Biochemist: The target is a Bacteroidota protein containing an RNA polymerase sigma-70 region 2 domain. Its sequence, possibly just one domain, is: MSYNSRYHHTAVQLQEEHLIIEAAKADPNNFAPLYDKYYKQIFGYLYQRMEDKDTAFDLTSQVFLKALTNLSKYEFKGVPFASWLYRIAHSELMQLFREQKINVVSMRILAT

The starting binder is an antibody Fv, numbered sequentially along each chain: VH: EVQLVESGGGLVQPGGSLRLSCAASGFTLSDNFMSWVRQAPGKGLEWVSVIYLESGTEYADSVKGRFTISRHNSKNTLYLQMNSLRAEDTAVYYCARDTKKGLVWGQGTTVTVSS VL: DIVMTQSPSFLSASVGDRVTITCRASQGIDDFLAWYQQKPGKAPKLLIYAASRLESGVPSRFSGSGSGTEFTLTISSLQPEDFATYYCQQEYELFPITFGQGTKLEIK

Modelled complex:
């Protein structure tokens, strides 16, 4: 019989990560392992959509600041931590696109 | 040229299992969010699951606990392990790449769950 | 979840007609909306992204408009190859991905 041992290890990995998240809720100094684990993939997601490295660095920093600041609002039920981070990143990206679109329209109107 | 080719569909009894594959070419699969989307006969499109860049997965409530999305980076291949299959899982299953423009779809593979 | 509602669900039209399909979102999604065309036995094909931008290779008779909660797909002069089912998809909320229920466009 063949079964995917990755499924078993994934469940154990989620439990271990849950403990780290709870420790970070109690003391922000325990957030560093989460930052270290997820930084590159959040940056990669943002950079792929922005194509500007400096902006992607700034947005990545804002994502993790919001994650830390709002960590008490994160609940494991139904939304894994990685998924929660990507939703924050997506929200920051959408907000930036909205701000850029408004600024471009305003400049065109002023120039006419 | 970007291509997504699904395989592994077939006829299976309720309670059975199948593993779907999606071979990707023309891009690095692990640099992209990848989804499975299904379409029951004569019905609309239903998102099933996503895998993120390095880690992280999500599932629709209807498949959570029964289906597992995964990938093999060196083979550039996405997988969907489907367990405890039900009649309502009968559908064409599409592999989809999430791009900044929208979804890019494979051709689909058909899963039929029937006694 | 953002619910996408298409109307009509079924549309019968003749070659040469101007056709409009509507998609409504349950909340504001700015212009983050895509349109797909699906022919029987085929995968969906991207037509329009960002509400109004044509994907490469899509004929100019297709156009999209709208923002916020209401969007339209228009085919200015229907061709025989345009008979298909059309789906909208919101791109505002990352997951779950949600689609309209589809609009089947048939010849008559």

What is the site like?

Structural biologist: It is mostly helical, with the target's Tyr45, Tyr86, His90, Met94 and Phe97 lying among the basic Arg49, Arg87, Arg98 and Lys101. Every structure and outcome we discuss is a computed prediction, not a measurement.

Biochemist: The first mutant is light-chain Asp31→Ser/Phe95→Leu. Asp31 forms a salt bridge with the target's Lys101, and Phe95 makes a backbone hydrogen bond to its Arg87. How does it fare?

Structural biologist: It ranks better and becomes the current lead. Ser31 only grazes Lys101, while Leu95 keeps the backbone bond. The contacts don't explain the gain, and neither substitution can take the credit alone.

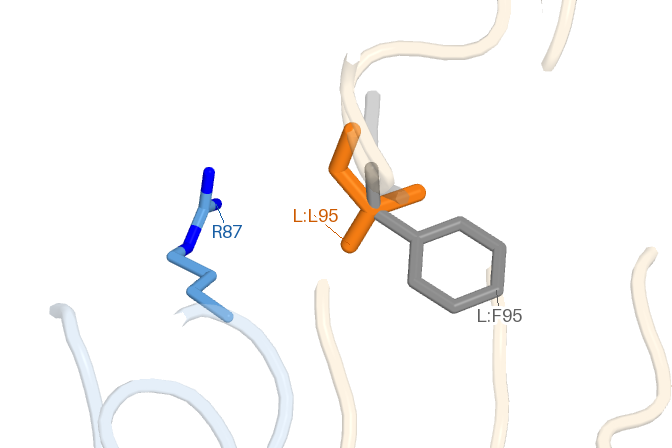
Light-chain Phe95→Leu beside Arg87, with the old side chain gray, the new one orange and target residues blue. The close-ups each come from a single predicted structure, whose polar contacts are dashed; the text follows the consensus of the predictions, so the two can differ.

Biochemist: What about heavy-chain Ser55→His? That CDR-H2 serine brushes the target's His9, Tyr38, Gln41, Ala82 and Tyr86.

Structural biologist: The ranking is about the same, so the lead stands. Histidine rests against Lys37 and Tyr38 and hydrogen-bonds to Gln41. There seems to be room for it, but the added contact brings no advantage.

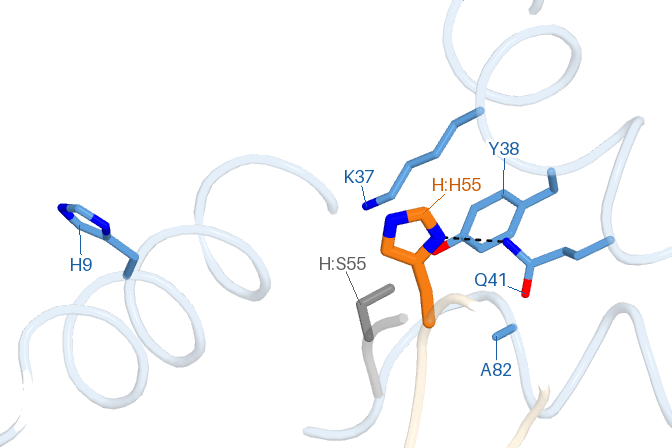
Heavy-chain Ser55→His with the target's His9, Lys37, Tyr38, Gln41 and Ala82.

Biochemist: Light-chain Tyr92, in CDR-L3, makes a backbone hydrogen bond to the target's His90. What does Tyr92→Glu do?

Structural biologist: This mutant ranks better and takes over as lead. Glu92 keeps that bond and adds a salt bridge to the target's Arg98, while light-chain Asp30 switches its bridge from Arg98 to Lys101. Giving each basic residue its own acidic partner probably helps.

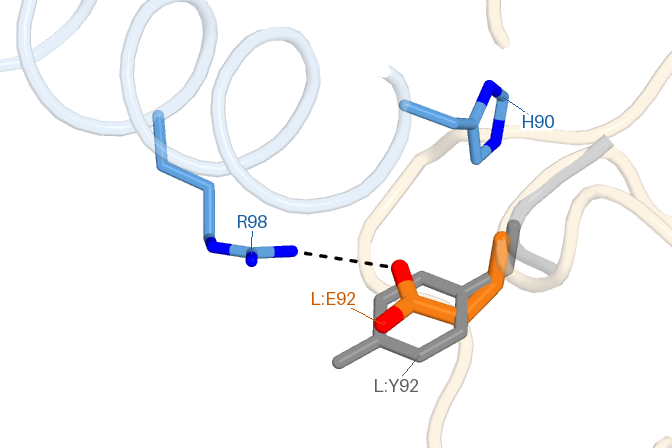
Light-chain Tyr92→Glu with the target's His90 and Arg98.

Biochemist: Its neighbor, light-chain Glu91, also bonds to His90 through the backbone. And Glu91→Arg?

Structural biologist: It ranks level with the lead and is not kept. The backbone bond survives, although the arginine brings a like charge near the target's Arg49. A main-chain contact may explain why reversing the charge matters so little.

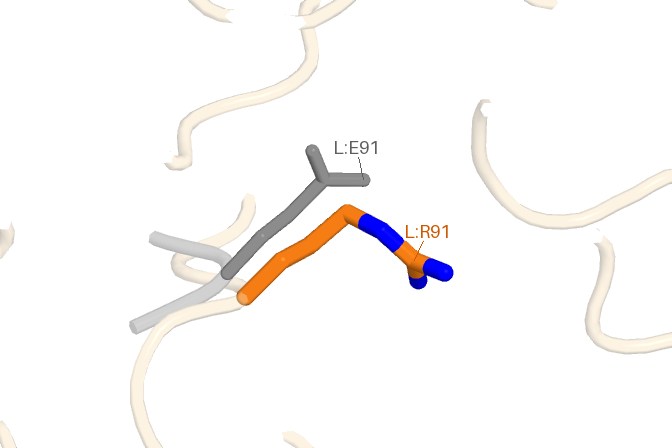
Light-chain Glu91→Arg, with no target residue near enough to be drawn.

Biochemist: Heavy-chain Lys100, in CDR-H3, lies against the target's Arg49. What happens with Lys100→Thr?

Structural biologist: It ranks worse. Threonine still meets Arg49 and also touches Phe97, so the contacts offer no clear reason. Lysine stays.

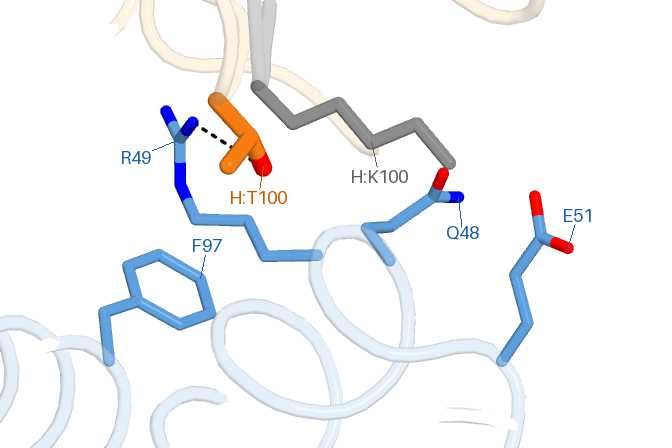
Heavy-chain Lys100→Thr with the target's Gln48, Arg49, Glu51 and Phe97.

Biochemist: Take heavy-chain Thr57→Ser/light-chain Phe32→Asp. Thr57 skims the target's Pro80 and Ser83, and Phe32 sits against its Met94, Phe97 and Arg98.

Structural biologist: That pair ranks far worse. Ser57 just reaches Pro80, Asp32 scarcely meets Met94, and light-chain Asp30 swings back from Lys101 to Arg98. Replacing a ring with a charge on a hydrophobic patch is the likelier cause, though the two substitutions aren't separated.

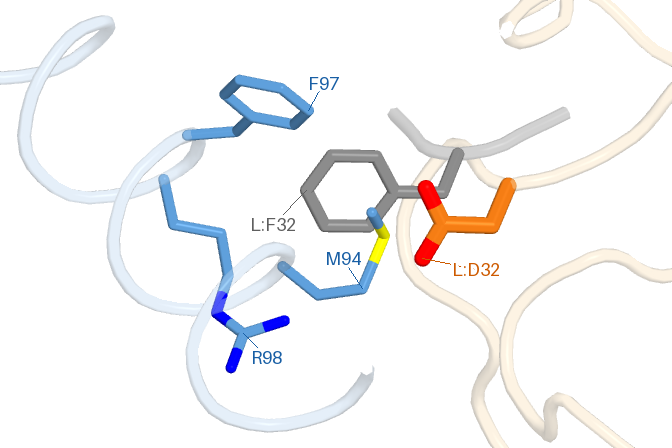
Light-chain Phe32→Asp with the target's Met94, Phe97 and Arg98.

Biochemist: And light-chain Phe32→Trp alone, at those same three target residues?

Structural biologist: Tryptophan ranks worse. It covers Met94 and Phe97 but gives up the contact with Arg98. The patch seems to suit a ring of phenylalanine's size, so Phe32 remains.

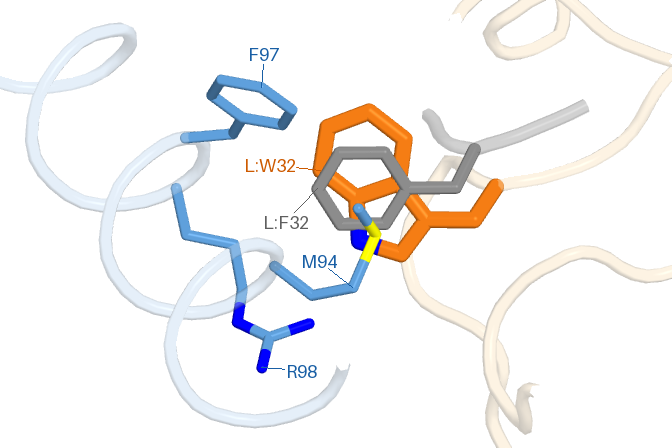
Light-chain Phe32→Trp with the target's Met94, Phe97 and Arg98.

Biochemist: Light-chain Leu94 nestles against the target's Tyr86, Arg87 and His90. How does Leu94→Gly come out?

Structural biologist: Far worse than the lead. The prediction cannot place this mutant on the target with confidence, so there are no new contacts to trust. Glycine removes a hydrophobic side chain and may also loosen CDR-L3.

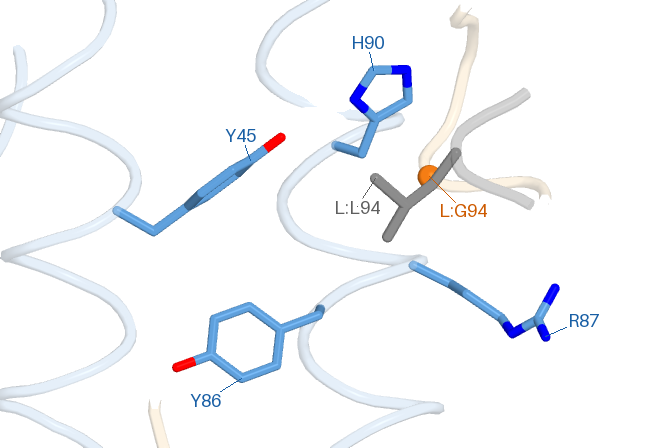
Light-chain Leu94→Gly laid onto the earlier design's pose, with the target's Tyr45, Tyr86, Arg87 and His90.

Biochemist: In CDR-H1, heavy-chain Phe33 contacts the target's Tyr45 and Tyr86. What of Phe33→Leu?

Structural biologist: Leucine ranks better, and this mutant is now the current lead. Leu33 touches Tyr45 but no longer Tyr86, and light-chain Leu94 loses contact with Arg87. A smaller hydrophobic side chain may fit more comfortably, but the contacts alone don't account for the gain.

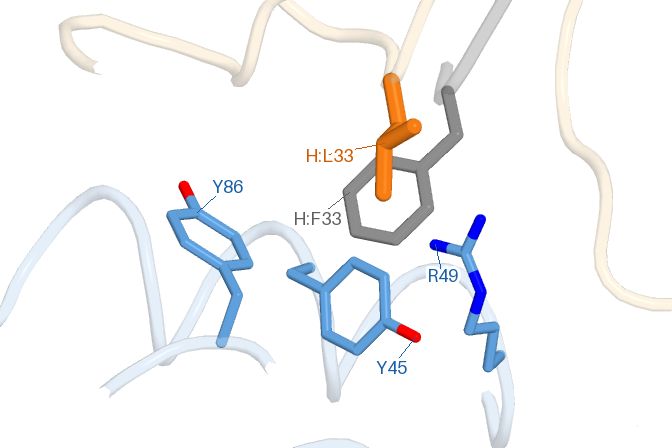
Heavy-chain Phe33→Leu with the target's Tyr45, Arg49 and Tyr86.

Biochemist: Heavy-chain Glu58 hydrogen-bonds to the target's Ser83 and forms a salt bridge with its Arg87. What does Glu58→Arg give?

Structural biologist: A mutant that ranks far worse, with no reliable predicted binding arrangement. A bulky positive side chain facing Arg87 would probably be repelled. Glutamate stays.

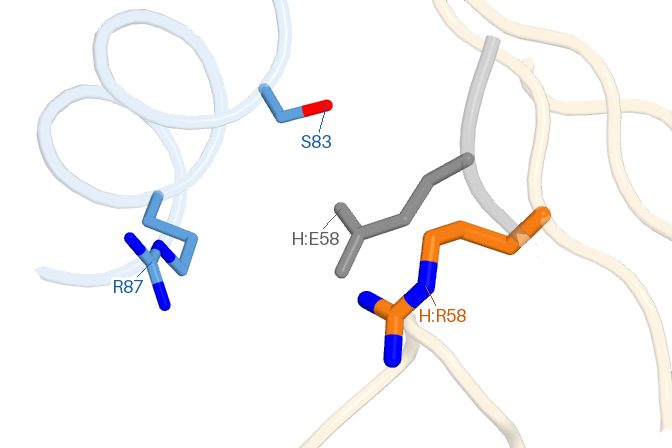
Heavy-chain Glu58→Arg with the target's Ser83 and Arg87.

Biochemist: Light-chain Glu92→Tyr/Leu95→Phe restores two starting residues. In the lead, Glu92 engages the target's His90 and Arg98, and Leu95 is only just in touch with Arg87.

Structural biologist: Together they rank worse. Tyr92 keeps the His90 bond and leans on Met94, and Phe95 makes a backbone bond to Arg87. But the bridge from position 92 to Arg98 is gone, and light-chain Asp30 leaves Lys101 for Arg98. That fits the earlier gain from Glu92, though Phe95 may contribute.

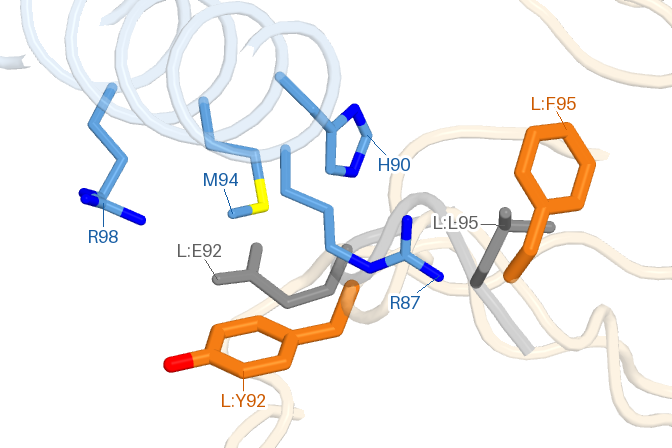
Light-chain Glu92→Tyr/Leu95→Phe with the target's Arg87, His90, Met94 and Arg98.

Biochemist: Back at heavy-chain Glu58, the partner of Ser83 and Arg87, what about Glu58→Gln?

Structural biologist: The ranking hardly moves, and the lead is unchanged. Glutamine keeps the Ser83 hydrogen bond without the salt bridge, and heavy-chain Tyr52 gains a bond to Ser83. The bridge thus looks dispensable, suggesting that arginine's trouble is its own charge or bulk.

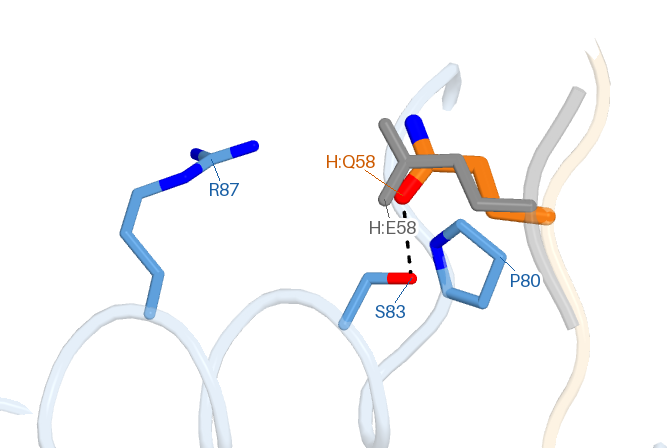
Heavy-chain Glu58→Gln with the target's Pro80, Ser83 and Arg87.

Biochemist: Light-chain Leu94 now rests on the target's Tyr86 and His90. How does Leu94→Glu compare?

Structural biologist: It ranks far worse, even though glutamate hydrogen-bonds to Tyr45 and His90. The Tyr86 contact is lost, and heavy-chain Leu53 comes away from the target's Gln41. The new bonds probably cannot repay the cost of putting a charge among these rings.

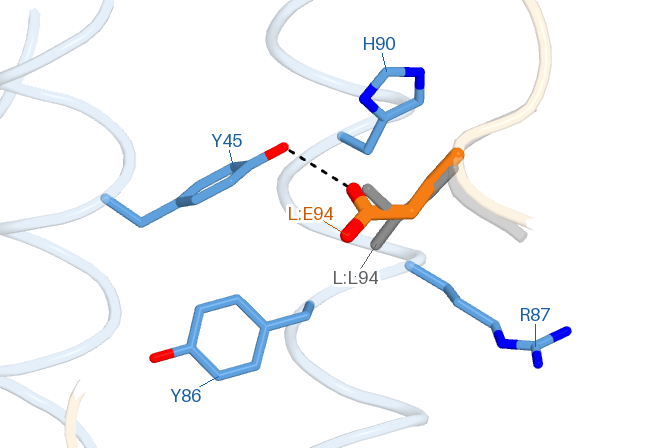
Light-chain Leu94→Glu with the target's Tyr45, Tyr86, Arg87 and His90.

Biochemist: Consider light-chain Asp30→Phe/Leu94→Gly. Asp30 touches the target's Arg98 and bridges to Lys101, while Leu94 has those Tyr86 and His90 contacts.

Structural biologist: This combination ranks worse. Phe30 lies along Arg98 and Lys101 with no salt bridge, and Gly94 makes only a backbone bond to His90. Either loss could matter. The drop is milder than with glycine alone, but the lead has changed since then, so we can't credit Phe30.

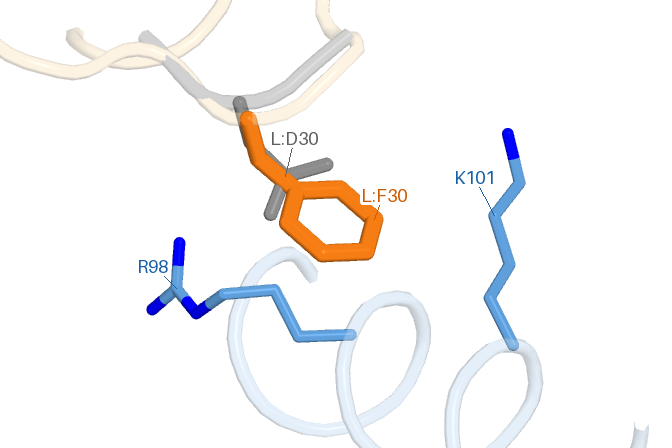
Light-chain Asp30→Phe with the target's Arg98 and Lys101.

Biochemist: And heavy-chain Asp31→Tyr/light-chain Leu95→Arg? Asp31 makes a backbone hydrogen bond to the target's Gln48, and Leu95 grazes Arg87.

Structural biologist: The mutant ranks worse. Both contacts persist, but heavy-chain Glu58 loses its bond to Ser83 and light-chain Asp30 its bridge to Lys101. Another positive charge near Arg87 may be unwelcome, although tyrosine could share the blame.

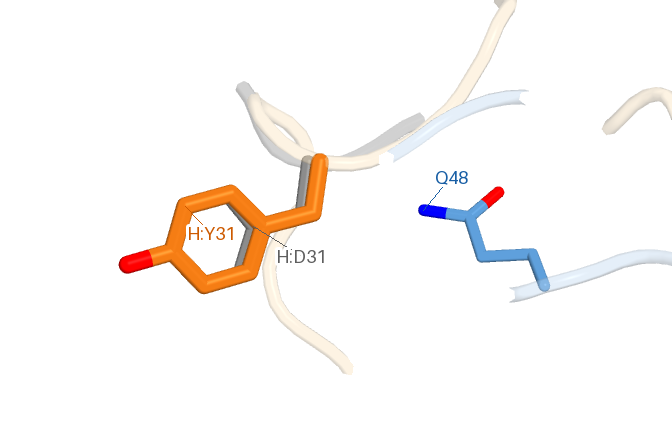
Heavy-chain Asp31→Tyr with the target's Gln48.

Biochemist: Which design is best overall?

Structural biologist: The one carrying light-chain Asp31→Ser/Tyr92→Glu/Phe95→Leu and heavy-chain Phe33→Leu. It ranks far better than the start, and its interface is predicted with confidence. Its sequence is: VH: EVQLVESGGGLVQPGGSLRLSCAASGFTLSDNLMSWVRQAPGKGLEWVSVIYLESGTEYADSVKGRFTISRHNSKNTLYLQMNSLRAEDTAVYYCARDTKKGLVWGQGTTVTVSS VL: DIVMTQSPSFLSASVGDRVTITCRASQGIDSFLAWYQQKPGKAPKLLIYAASRLESGVPSRFSGSGSGTEFTLTISSLQPEDFATYYCQQEEELLPITFGQGTKLEIK

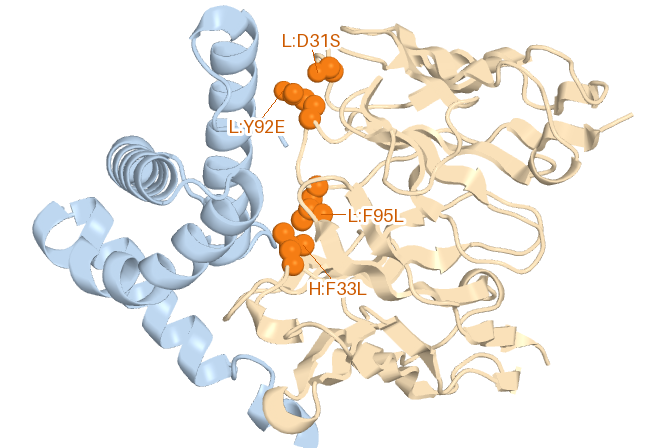
The whole final complex, target pale blue and binder pale orange, with side chains that differ from the start as orange spheres.

Biochemist: So what does this target want from a binder?

Structural biologist: The predictions favor well-sized hydrophobic side chains flanked by acidic ones. Light-chain Leu94 suits the target's Tyr86 and His90, light-chain Phe32 suits its Met94 and Phe97, and heavy-chain Leu33 suits its Tyr45. Light-chain Glu92 pairs with Arg98, leaving light-chain Asp30 for Lys101. Heavy-chain 58 can offer Ser83 either glutamate or glutamine, and heavy-chain 100 does better with lysine than threonine. Heavy-chain Tyr52, Leu53 and Asp98 also contact the target, but are untested.

The predictions disfavor glycine or glutamate at light-chain 94, tryptophan and probably aspartate at light-chain 32, and arginine at heavy-chain 58, facing the target's Arg87. They reward matching each patch's shape and charge more than simply adding contacts.